A phenylalanine on a loop of the target, an IrrE N-terminal-like domain-containing protein from Clostridia, lies against several side chains of a 68-residue minibinder. Beside it, the binder's strand pairs with a target strand, while its two helices cover a largely hydrophobic surface. Every structure and binding outcome here comes from a computational prediction, not a measurement.

Target sequence: MNKLFDIYADLHEAGVRMFDCEVGFAKAVTVELDDQFAVFIDPSQLSDSAEEACVVAHEAGHIMTGATHRVDSPLDLITRHERRAERWAIERLLPFDELCCALRAGIREPWELAEHFNLPPEFVVRALHFYQETRGFLCSQTEARNVLAFFGHVDI

Starting binder: MKEKKVKLTAHPPDGQPMSQLEVLIEMIDFLRRKIASLPPDTPKEIKEELEEILEALERKLEKIRKAQ

A model of the two together, with the target as the first chain:
Amino acid sequence: MNKLFDIYADLHEAGVRMFDCEVGFAKAVTVELDDQFAVFIDPSQLSDSAEEACVVAHEAGHIMTGATHRVDSPLDLITRHERRAERWAIERLLPFDELCCALRAGIREPWELAEHFNLPPEFVVRALHFYQETRGFLCSQTEARNVLAFFGHVDI
Amino acid sequence: MKEKKVKLTAHPPDGQPMSQLEVLIEMIDFLRRKIASLPPDTPKEIKEELEEILEALERKLEKIRKAQ
């Protein structure tokens, strides 16, 4: 849970206004007006702290990276902004060095990593694919057994 | 008049994507209902902050509709 509270602290320090309310149509909404940010979070739609961490981290990623877009932004810019926000969230919630440490300790399967980091398994799978693409380690969606061999070669 | 930069992101409950215009319309509707339902003892500053956000979003929607 420390990472979620760290993200909330980052948002507070950045001057982001946080509203907890029953939004309904969305789990969270971020509004930017002239570089001022408000985040509306619907706690009634968040099943656990793992989901909350992912939702909050993604919104924080938009804010912290400036990966925001206008209503009329082109699709390729919107896609790039979503990728930047997702990268921020992955690196914040599942840092590469902590992933490597967990793998060396024998925590290798996505469901084991999800429990270890307190994150949804589908987020862990996206994070593993992200690191495989950007850092060159190979990991299947359901199996990490070859990842230990690969990272045993890479000493991080 | 300085044009306000208005940006919205939303995380829908079923994961189905929403267009930016849909998010804008839904957020306006949400804020109107929320402000109307605020308890009378809500701090003045909080109500004013929500009203400022709503007003900015309403201006953005009007601008989009006039440009169509």

All mutations are in the binder. Each variant is built on the working design, the best so far, and compared with it.

Problem. Is the I46R/L57Y variant predicted to gain or lose affinity?

Solution. It is predicted to lose a great deal. Ile46 and Leu57, in the second helix, only graze the target's Arg17 and Val31. Arg46 now rests on target Phe19 and Tyr57 on Val31, but the binder's Val6 and Leu8 lose their packing and Lys5 loses a hydrogen bond to target Asp34. The larger side chains may displace the strand, though neither is tested alone.

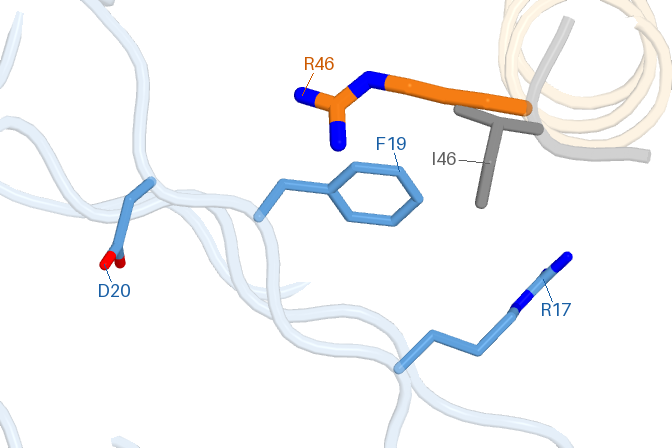
I46R near target Arg17 and Phe19, with the old side chain gray, the new one orange and target residues blue. In every panel, a dashed line is a polar contact in that particular model; the text counts only contacts that most of the models share.

Problem. True or false: with E3H/M27H, predicted binding falls below that of the working design.

Solution. True, by a wide margin, and the binder can no longer be placed reliably. Glu3, in the opening loop, hardly reaches target Asp34, whereas Met27, in the first helix, lies against the target's Phe25, Val29 and Phe40. A polar histidine plausibly suits that greasy patch poorly, but this is only inference.

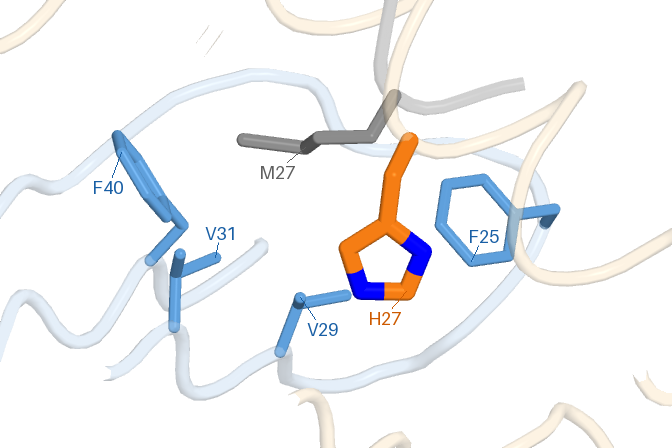
M27H among target Phe25, Val29, Val31 and Phe40.

Problem. How is K7A expected to fare against the target?

Solution. It fares better in the prediction. Lys7, on the strand, lies against the target's Glu32, Thr68, His69 and Arg70. Alanine sheds that packing but keeps the backbone hydrogen bond to Glu32, and the binder's Lys60 no longer sits close to Arg70. Removing a long, positive side chain beside an arginine probably relieves crowding or repulsion. K7A joins the working design.

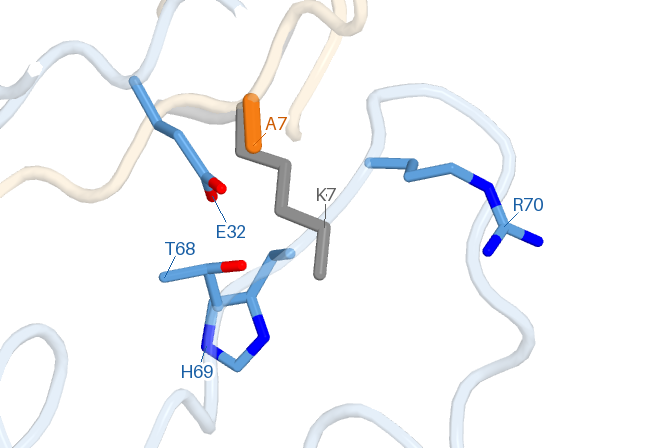
K7A beside target Glu32, Thr68, His69 and Arg70.

Problem. Does T9H/H11Y raise or lower the computed affinity?

Solution. Neither; it is about unchanged. Both strand positions keep their backbone pairing. His9 preserves Thr9's hydrogen bond to target Glu59 and adds bonds to His62 and Glu82, while Tyr11 extends His11's packing to target Ala28 and His58. The extra contacts bring no evident benefit, and the pair is set aside.

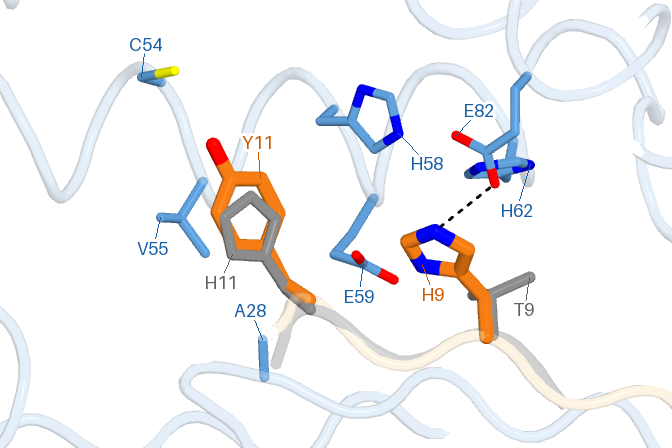
T9H/H11Y with target Ala28, Val55, His58, Glu59, His62 and Glu82.

Problem. True or false: K4Y weakens the modelled binding.

Solution. False; it is predicted to bind about as well. Lysine and tyrosine both lean on target Asp34 from the opening loop, so a positive charge seems unnecessary here. Lys4 stays.

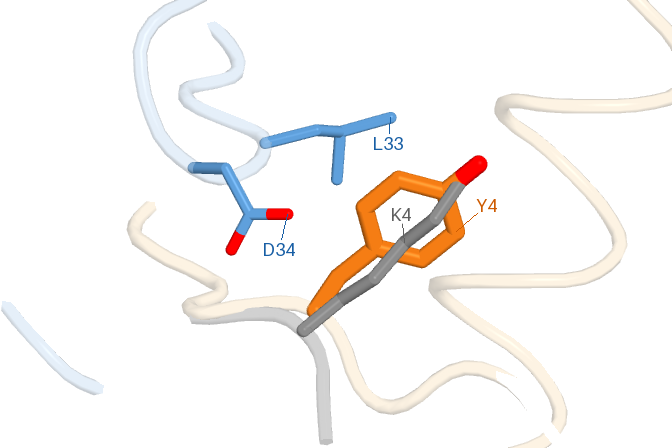
K4Y next to target Leu33 and Asp34.

Problem. How does K5R/V23Y fare in the prediction?

Solution. It fares worse. Arg5 keeps the loop lysine's salt bridge to target Glu32 and adds hydrogen bonds to Thr68, but approaches the like-charged Arg70. In the first helix, Tyr23 packs against target Phe25, which valine only brushed. Meanwhile the binder's Leu8 shifts from target Val31 to Val29 and loses a backbone bond to His69. Either mutation could be responsible, and neither is kept.

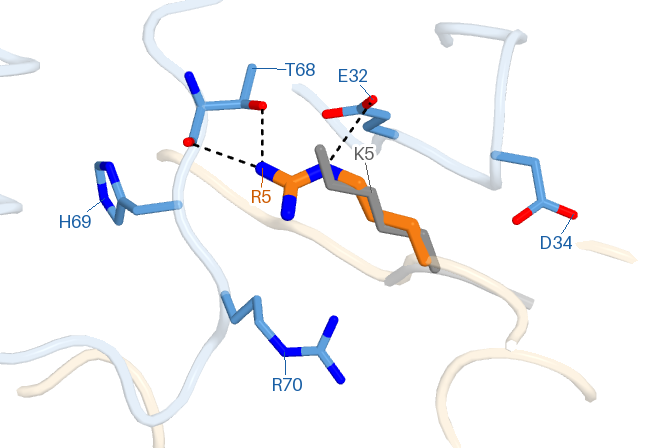
K5R with target Glu32, Asp34, Thr68 and Arg70.

Problem. Is H11Y alone predicted to gain or lose affinity?

Solution. Neither. Tyrosine keeps the backbone bonds to the target's Lys27 and Ala28 and the packing on Lys27 and Val55, and also reaches His58. Either ring seems to serve, and His11 remains.

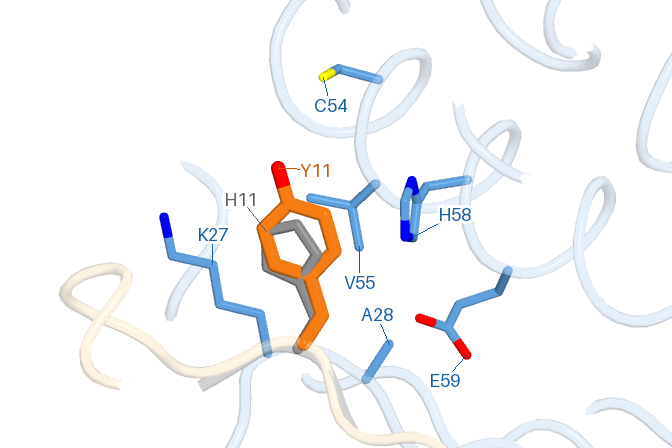
H11Y near target Lys27, Ala28, Val55 and His58.

Problem. True or false: with P13K/K60E, the binder is expected to hold the target less well.

Solution. False; predicted binding improves. In the loop after the strand, Pro13 rests on the target's Phe25 and Ala26. Lys13 keeps Phe25, reaches Gln45 and hydrogen-bonds to the Gly24 backbone, while the binder's Asp14 gains a salt bridge to target Lys27. In the second helix, Glu60 gives up lysine's packing on target Val71 and sits near the like-charged Asp72. The loop changes look the more favorable, but the credit cannot be divided. Both mutations are carried forward.

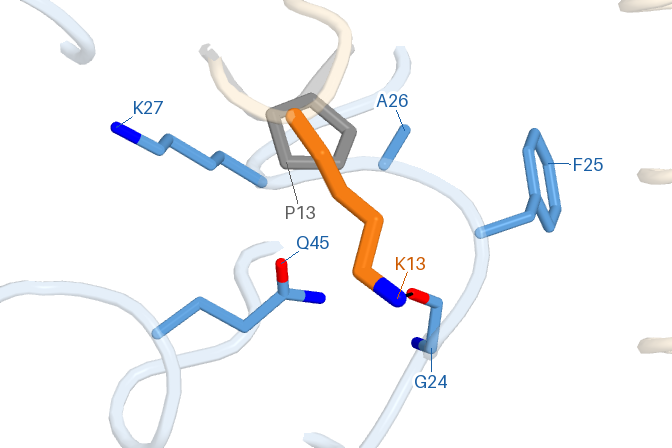
P13K beside target Gly24, Phe25, Ala26 and Gln45.

Problem. How is E3D predicted to fare?

Solution. About equally. Glu3 by now forms a salt bridge with target Arg70, and the shorter aspartate does too, so either acid appears adequate. Glu3 is retained.

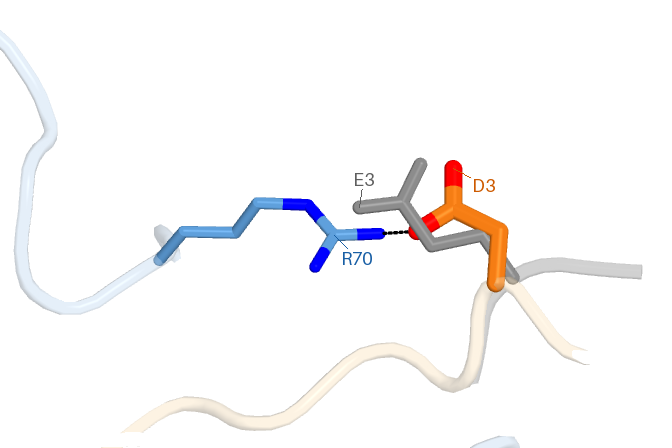
E3D facing target Arg70.

Problem. Does K13A gain or lose modelled affinity?

Solution. Neither, to any clear degree. Alanine gives up the contacts with target Gly24 and Gln45, but packs on Phe25 and Ala26 and makes a backbone hydrogen bond to Phe25. The binder's Asp14 loses both its salt bridge and its unfavorable approach to target Glu51. Lys13 stays, but its side chain seems dispensable; if this position helped earlier, removing proline may be what mattered.

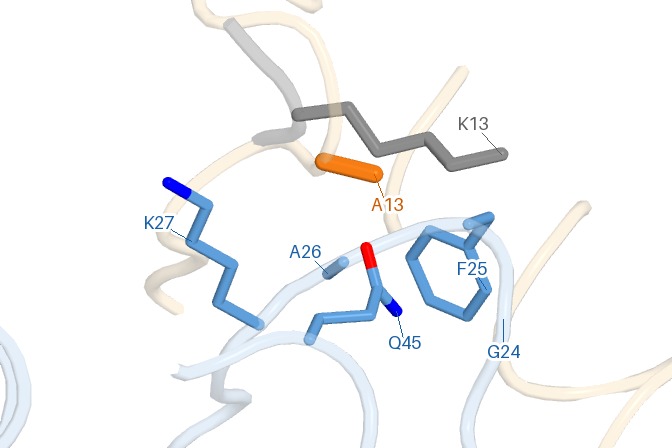
K13A with target Gly24, Phe25, Ala26 and Gln45.

Problem. True or false: I53L lowers the predicted affinity.

Solution. False; it is much the same. From the second helix, Ile53 touches the target's Val31, Leu33 and Phe40. Leucine lets go of Val31 but holds the others, suggesting that a similarly sized aliphatic side chain suffices. Ile53 is kept.

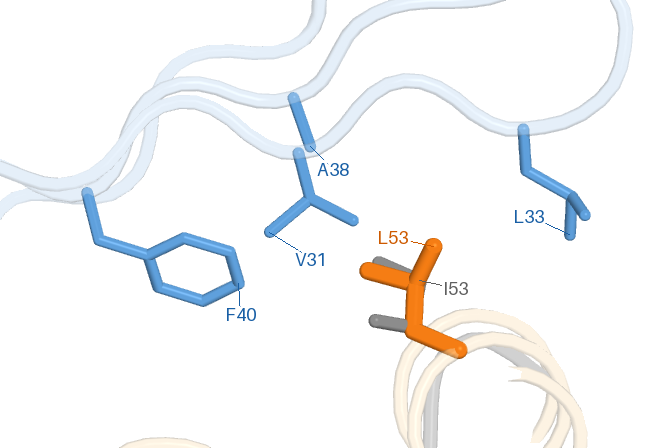
I53L over target Val31, Leu33 and Phe40.

Problem. Briefly, how does the computed binding of M27Y/I53W compare with the working design's?

Solution. It is far worse. Both rings keep the old contacts, with Tyr27 adding target Val31 and Trp53 adding Phe19 and Ala38. The binder's Val6 and Glu49 lose packing, but they also do so with I53L, so the contacts do not explain the drop. Two bulky rings may overfill the space around target Phe40. The pair is dropped.

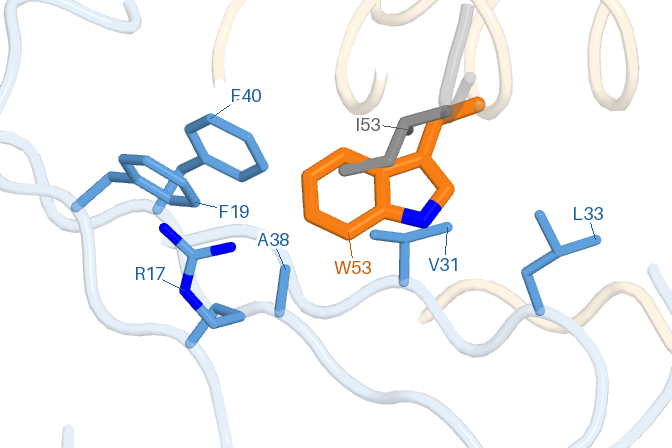
I53W among target Phe19, Val31, Leu33, Ala38 and Phe40.

Problem. Is T9S expected to gain or lose affinity?

Solution. Neither. Serine preserves the backbone pairing with target Thr30, the hydrogen bond to Glu59 and the contact with His62. Threonine's methyl group apparently adds little, and Thr9 stays.

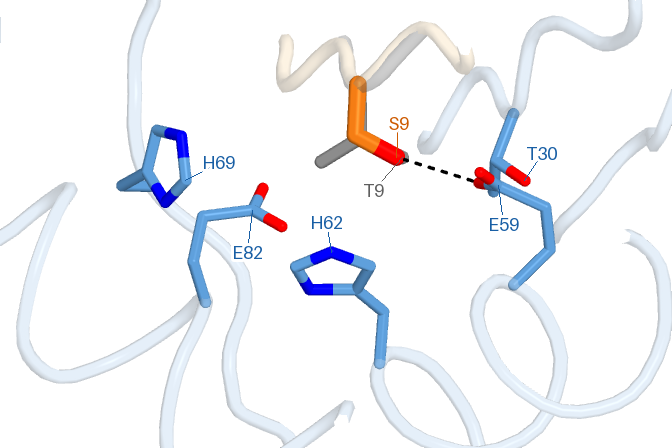
T9S near target Thr30, Glu59 and His62.

Problem. True or false: in a working design carrying P13K/K60E, H11Y reduces predicted binding.

Solution. False; it is predicted to bind about equally. Tyrosine again adds target His58 to histidine's contacts, and the binder's Leu8, Thr9 and Gln20 engage target His69 while Lys5 loses packing on Thr68. The rearrangement yields no net advantage, so His11 remains.

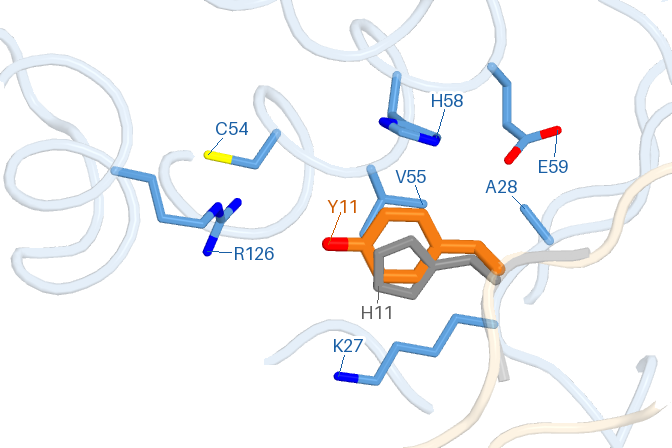
H11Y with target Lys27, Ala28, Val55 and His58.

Problem. How does V6F/T9V fare in the prediction?

Solution. It fares worse. Val6, on the strand, packs against target Leu33, whereas Phe6 merely skims Val31, Glu32, Arg70 and Val71. Val9 resembles threonine in shape but has no hydroxyl, so the hydrogen bond to target Glu59 disappears. The binder's Leu8 also leaves target Val31. Poor fit at position 6 and a greasy group beside a carboxylate are both plausible causes, and neither mutation is kept.

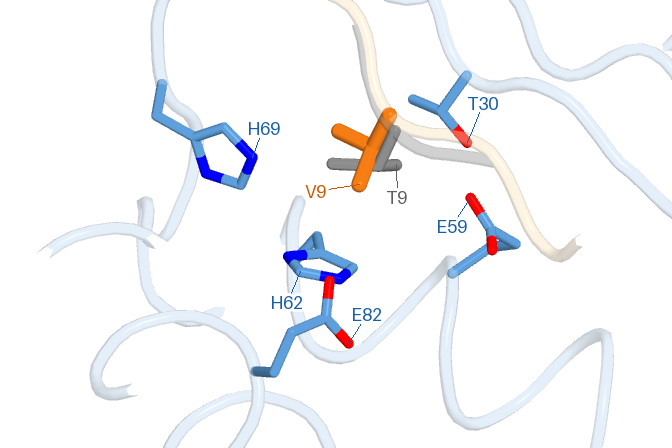
T9V near target Thr30, Glu59 and His62.

Problem. Does K5R alone gain or lose computed affinity?

Solution. Neither. Arginine retains lysine's salt bridge to target Glu32 and its hydrogen bonds to Asp34 and Thr68. An added bond to the Thr68 backbone may be offset by lost packing and the nearness of Arg70. This points toward V23Y in the earlier K5R/V23Y loss, although the working design has changed since. Lys5 stays.

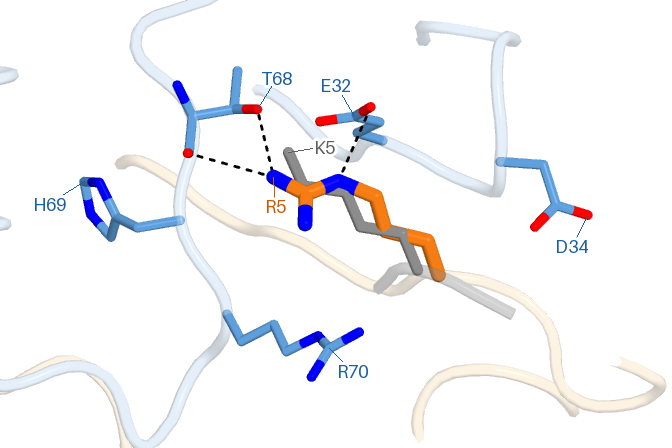
K5R beside target Glu32, Asp34, Thr68 and Arg70.

The best design overall carries K7A/P13K/K60E. It is predicted to bind far better than the starting binder, with a confidently modelled interface.

Final binder: MKEKKVALTAHPKDGQPMSQLEVLIEMIDFLRRKIASLPPDTPKEIKEELEEILEALERELEKIRKAQ

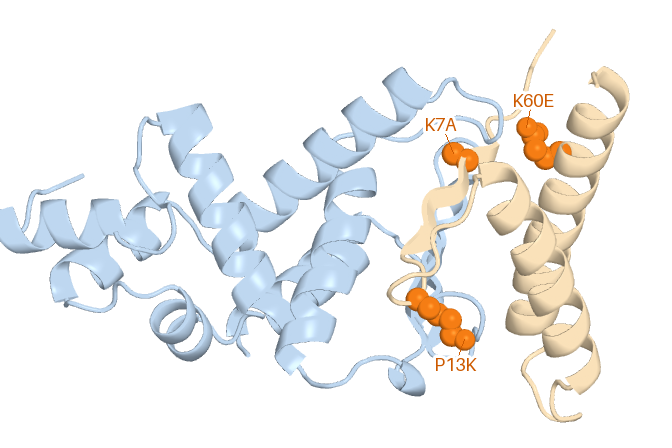
The final complex, with the target pale blue, the binder pale orange and the K7A/P13K/K60E side chains as orange spheres.

For this target, the predictions favor a binder strand that pairs, backbone to backbone, with the target's Lys27 to Asp34. Along it they favor an acid at binder position 3 for target Arg70, lysine or arginine at 5 for Glu32, a small alanine at 7, and a hydrogen-bonding side chain at 9 for Glu59. Histidine and tyrosine both suit position 11. At 13, lysine and alanine serve equally, and the advantage over proline is seen only together with K60E.

The hydrophobic contact comes from the binder's Val6, Leu8, Met27, Phe30, Leu31, Leu50 and Ile53, spread over the target's Phe19, Phe25, Val29, Val31, Leu33 and Phe40. Here the predictions favor keeping the existing nonpolar side chains, with leucine acceptable at 53. They argue against lysine at 7 and, less firmly because these mutations come in pairs, against histidine at 27, valine at 9, arginine at 46 and larger aromatic residues at 6, 23, 27, 53 or 57. Extra contacts alone are no assurance of better predicted binding.